Interviewer: The target is UPF0125 protein EBS16_05775, from Betaproteobacteria.

Target sequence: MCIEVVYSPEPGQVERVEVRLPEGSLLSQALDQSQLLQKHGLSSESLRTGIWGRRQGLTTPLRDKDRVEVYRDLRCDPKEARRLRYKKRPKATSL

Starting minibinder: SEEEEEKLEEAYEILQRLEILFSDADPKVVKKFKNLENEESLKKLMIDLGKAIRRAKKRGVSKRRVGNMKELRKELAKLLIDLGFIDKKDVKNQ

Designer: All the structures and binding outcomes here come from computation, and none from measurement.

Interviewer: With the starting design as the template, what does L36E/N68W do to the binder?

Designer: It is predicted to be strongly deleterious, and no reliable bound structure emerges. In the template, N68 on helix 4 hydrogen bonds to target R54 and the backbone of target W52, while loop residue L36 only grazes the target. A bulky tryptophan probably cannot replace those bonds, though the new charge at 36 may also matter.

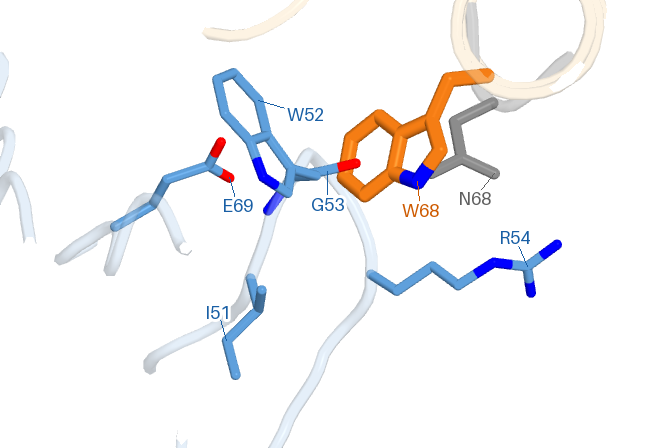
N68W laid onto the template's pose near target W52, G53 and R54, with the old side chain gray, the new one orange and target residues blue. The close-ups each come from a single predicted structure, whose polar contacts are dashed; a bond that most other predictions lack is treated as absent in the text.

Interviewer: What about E19L/E39A?

Designer: That is predicted to be neutral, so the template stays. On helix 1, E19 lies against target P11 and hydrogen bonds to the backbone of G12; leucine instead rests on target G12 and V14. Packing may make up for the lost bond. Position 39, on helix 3, hardly engages the target in either form.

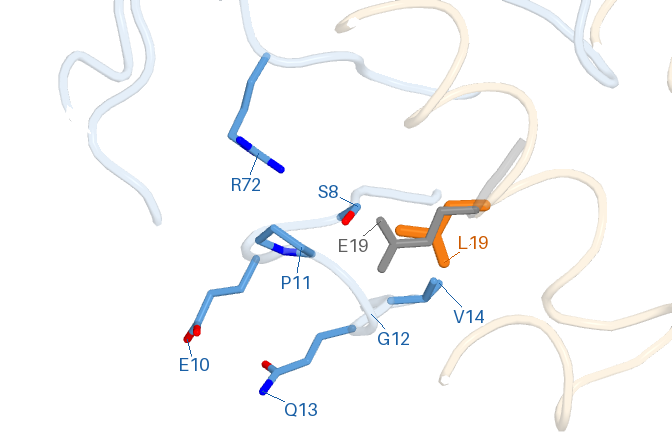
E19L beside target P11, G12 and V14.

Interviewer: And the charge reversals E13R/E37R?

Designer: Their predicted effect is neutral, and neither is kept. E13 on helix 1 loses its salt bridges to target R48 and R55. The arginine sits near the like charge of R48 but packs against it and target L74, while binder E4 and L8 gain contacts that may compensate. Loop position 37 remains peripheral.

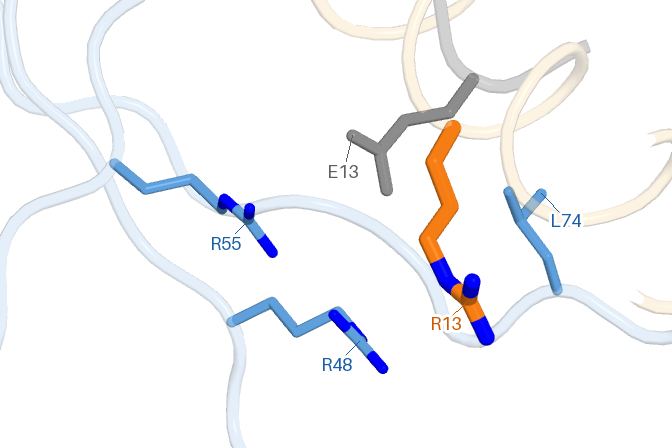
E13R with target R48, R55 and L74.

Interviewer: How does L83I/F85Y fare?

Designer: It is expected to bind about as well as the template, which stands. At the end of helix 4, position 83 loses a backbone hydrogen bond to target K88. In the following loop, Y85 gains bonds to the backbone of target L84 and R85, and packs on K87 in place of K88. It looks like an even trade.

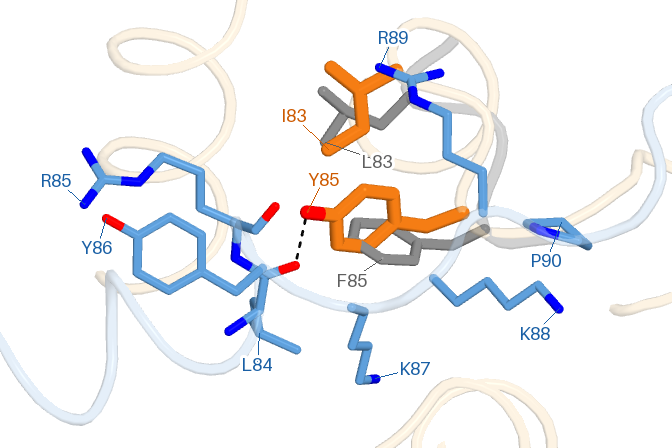
L83I/F85Y along the target stretch from L84 to P90.

Interviewer: What happens with L21T/D24W, both on helix 1?

Designer: This variant is expected to be a much weaker binder and is dropped. L21 covers target W52 and G53, which the smaller threonine no longer does. W24 leans on target W52 and R67, but gives up the aspartate's salt bridge to R67. Either loss could be responsible.

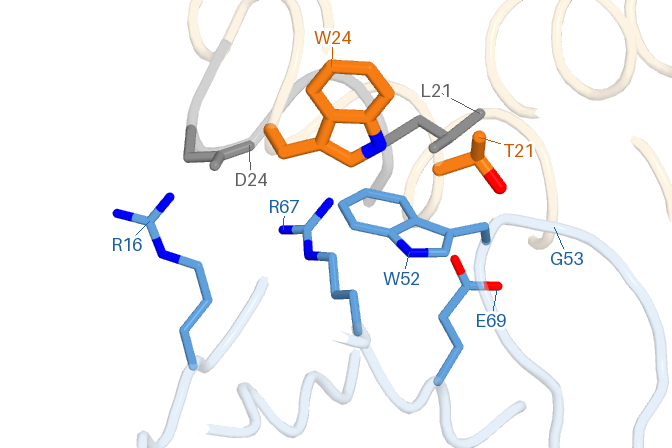
L21T/D24W near target W52, G53 and R67.

Interviewer: And E37D/R65Y?

Designer: The pair is predicted to be deleterious, so it is set aside. R65 on helix 4 lies on target W52, close to the positive R67. Tyrosine keeps that packing and hydrogen bonds to R67, which looks favorable, and position 37 still just brushes target K87. The contacts don't explain the decline.

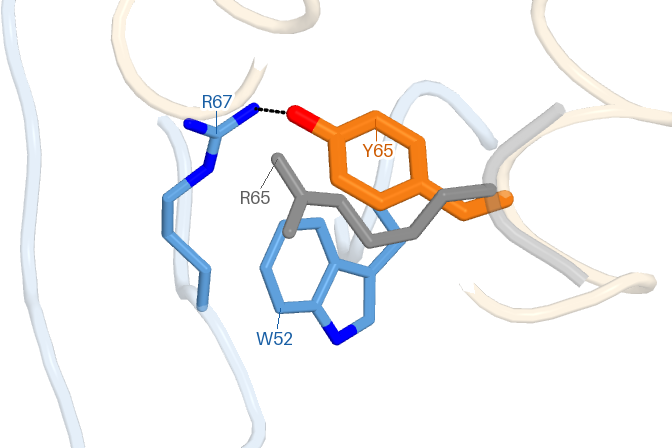
R65Y beside target W52 and R67.

Interviewer: What does Y12F/L42K do?

Designer: It is predicted to be beneficial and becomes the template. Y12 on helix 1 touches target L74 and E80; without the hydroxyl, the ring also reaches A81, R83 and L84. On helix 3, K42 keeps the leucine's packing on target L84 and adds a hydrogen bond to its backbone. Both may help, despite some contacts lost elsewhere.

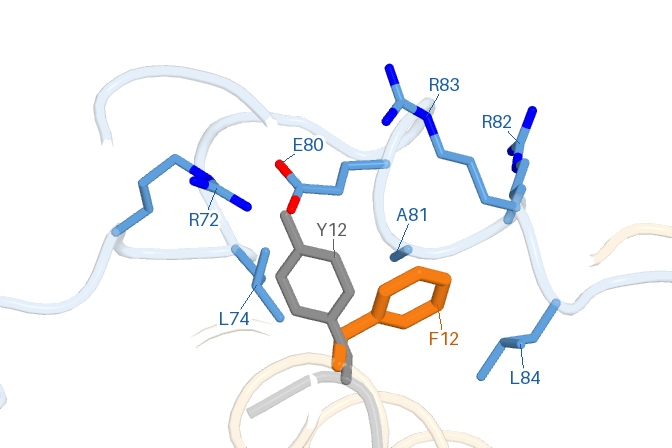
Y12F among target L74, E80, A81, R83 and L84.

Interviewer: From there, what about F12M/L83E?

Designer: The prediction is neutral, and the template is unchanged. Methionine holds on to target E80, R83 and L84 but lets go of L74 and A81, so a ring seems dispensable here. Binder position 83 has no lasting contact before or after.

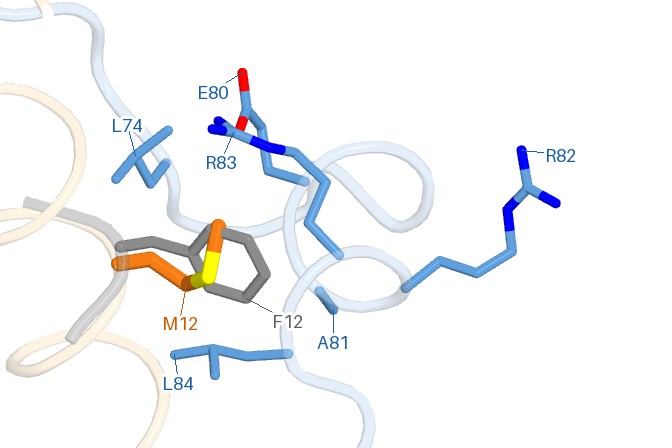
F12M near target L74, E80, R83 and L84.

Interviewer: How about E13T/K42H?

Designer: That is predicted to be strongly deleterious and goes no further. Threonine replaces the salt bridges to target R48 and R55 with a hydrogen bond to R48. Histidine loses the lysine's backbone bond and most of its contact with target L84. Since E13R/E37R is tolerated, the missing salt bridges alone are an unlikely explanation; the short side chain at 13 or the change at 42 may matter more.

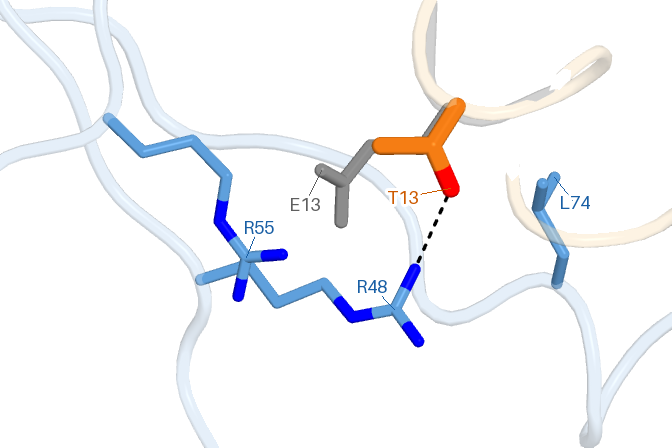
E13T with target R48, R55 and L74.

Interviewer: What comes of F12D/E39D?

Designer: It is expected to be a stronger binder and takes over as the template. D12 trades the ring's packing for a salt bridge to target R82 and a hydrogen bond to Y86, although it sits near target D77. D39 forms a salt bridge to target R89, where the glutamate only skimmed Y86. Binder L8 and K42 now also rest on Y86, while contacts with target L84 fade. This arginine-rich stretch seems to settle differently against the two aspartates.

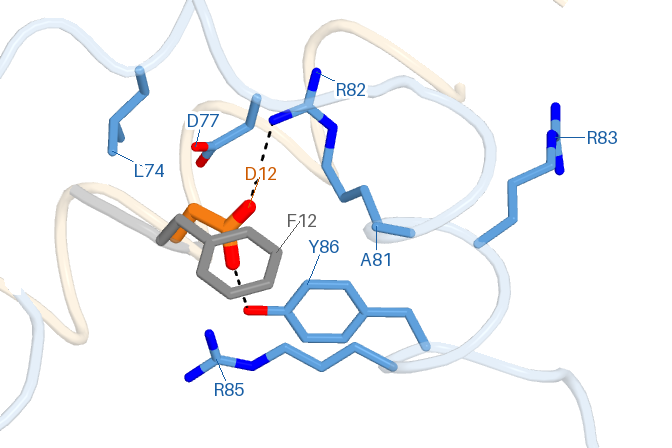
F12D near target D77, R82 and Y86.

Interviewer: And S1R/L36F?

Designer: A weaker binder is expected, so neither substitution is kept. Position 1 has no stable contact either way, and F36 packs on target Y86, which the leucine scarcely reaches. That added contact gives no clue to the loss.

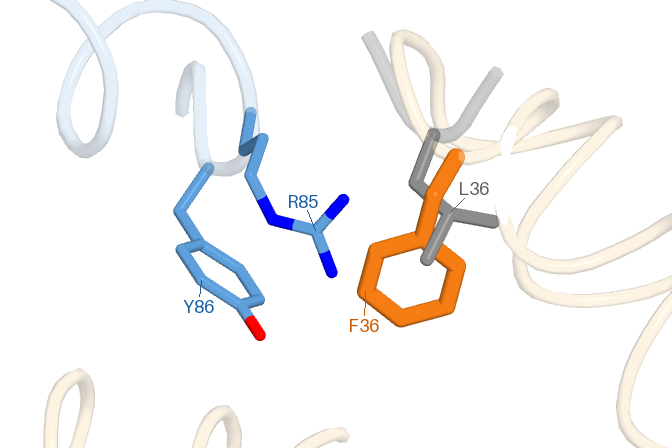
L36F beside target R85 and Y86.

Interviewer: What about D12N/R17M, on helix 1?

Designer: It is predicted to be neutral, leaving the template in place. N12 gives up target R82 and Y86 for packing on L84 and a hydrogen bond to the backbone of E80, and binder L36 and K42 return to L84. M17 stays on target Y71 but loses the arginine's bond to the G53 backbone. The target's helical stretch apparently offers alternative contacts.

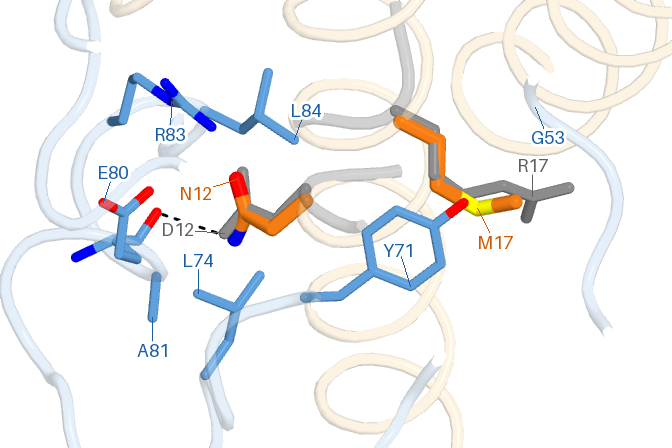
D12N/R17M with target G53, Y71, E80 and L84.

Interviewer: How does S1A/L83M do?

Designer: It is predicted to be deleterious and is discarded. Neither position holds a steady contact with the target before or after, so the contacts offer no explanation.

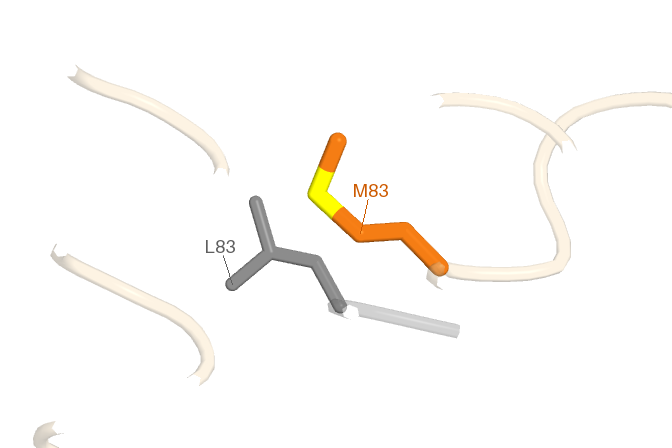
L83M, with no target residue close enough to be drawn.

Interviewer: And L21F/I86H?

Designer: That variant is expected to be a weaker binder, and the template holds. F21 keeps target W52 and gains a backbone hydrogen bond to R67, but leaves G53, and neighboring binder I20 loses target S8. The ring may fit this spot less well than leucine. Loop position 86 stays at the margin.

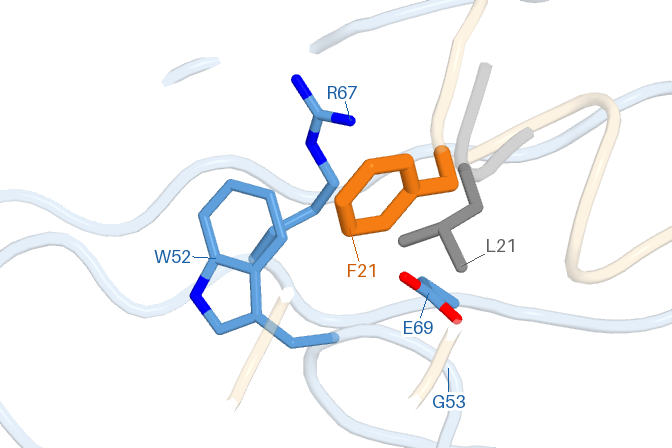
L21F near target W52, G53 and R67.

Interviewer: What does E5Q/L21R do?

Designer: The predicted effect is strongly deleterious, with no trustworthy pose, so it is rejected. In the template, E5 on helix 1 forms a salt bridge with target R83, and L21 covers target W52 and G53. Removing an acid and adding an arginine plausibly suits this positive surface poorly, but their shares cannot be separated.

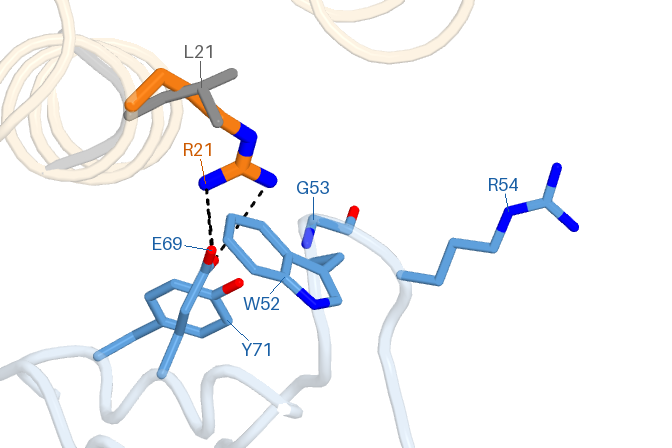
L21R near target W52, G53 and R54.

Interviewer: What about E19A/I20F?

Designer: This pair is predicted to be beneficial and becomes the new template. I20 on helix 1 sits on target V6, S8, E69 and Y71, with a backbone hydrogen bond to R67. Phenylalanine keeps all that and extends to Y7 and V14. A19 gives up target P11, G12 and a salt bridge to R72. Fuller coverage of the target's strands is the likely gain, though F20 is not tested alone.

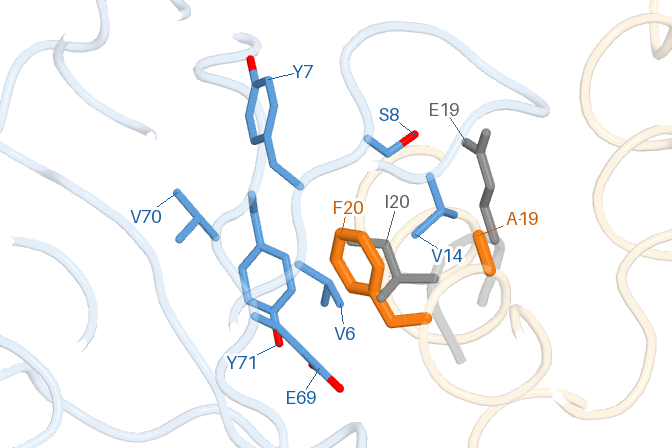
E19A/I20F against target V6, Y7, S8, V14, E69 and Y71.

Interviewer: And D12F/R65V?

Designer: It is expected to be a weaker binder and is not adopted. In this template, D12 forms a salt bridge with target R85 and a hydrogen bond with Y86; phenylalanine swaps these for packing on R72, D73 and L84, keeping L74. V65 nearly loses target W52. Either could contribute, as the earlier variants favor aspartate over phenylalanine at 12 and arginine over tyrosine at 65, each alongside another substitution.

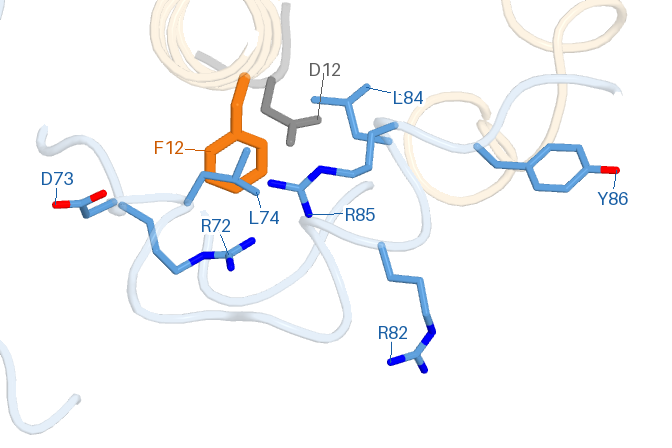
D12F among target R72, D73, L74, L84, R85 and Y86.

Interviewer: Which design is best overall?

Designer: The one carrying Y12D/E19A/I20F/E39D/L42K. It is expected to be a much stronger binder than the start, and its interface is predicted with confidence.

Final sequence: SEEEEEKLEEADEILQRLAFLFSDADPKVVKKFKNLENDESKKKLMIDLGKAIRRAKKRGVSKRRVGNMKELRKELAKLLIDLGFIDKKDVKNQ

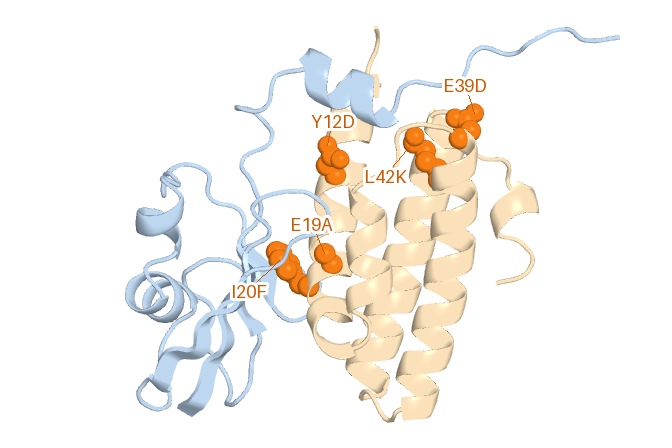
The final complex, with the target pale blue, the binder pale orange and side chains that differ from the start as orange spheres.

Interviewer: So what does this target want from a binder?

Designer: The predictions favor a helix 1 with a hydrophobic anchor surrounded by acids. The anchor is an aromatic ring at 20, spread over the target's strands, and leucine at 21 on target W52 and G53. Among the acids, E4, E5, E9 and D12 meet target R82, R83 and R85, E13 meets R48 and R55, and D24 meets R67. Position 12 accepts varied chemistry, with aspartate in the best design, and position 19 can be small.

Binder Q16 and R17 lie on target Y71 and hydrogen bond to nearby backbone, while L8, K42 and F85 gather around target Y86. Aspartate at 39 is carried along, but its salt bridge does not persist in the final model. On helix 4, the predictions favor keeping R65 on target W52, with N68 and E71 as polar partners for R54.

They disfavor the variants that replace L21 or R65, put tryptophan at 24 or 68, or combine threonine at 13 with histidine at 42. Changes at the peripheral positions 1 and 36 also appear only in variants predicted to be weaker. Because every substitution comes paired with another, these preferences for single positions remain inferences.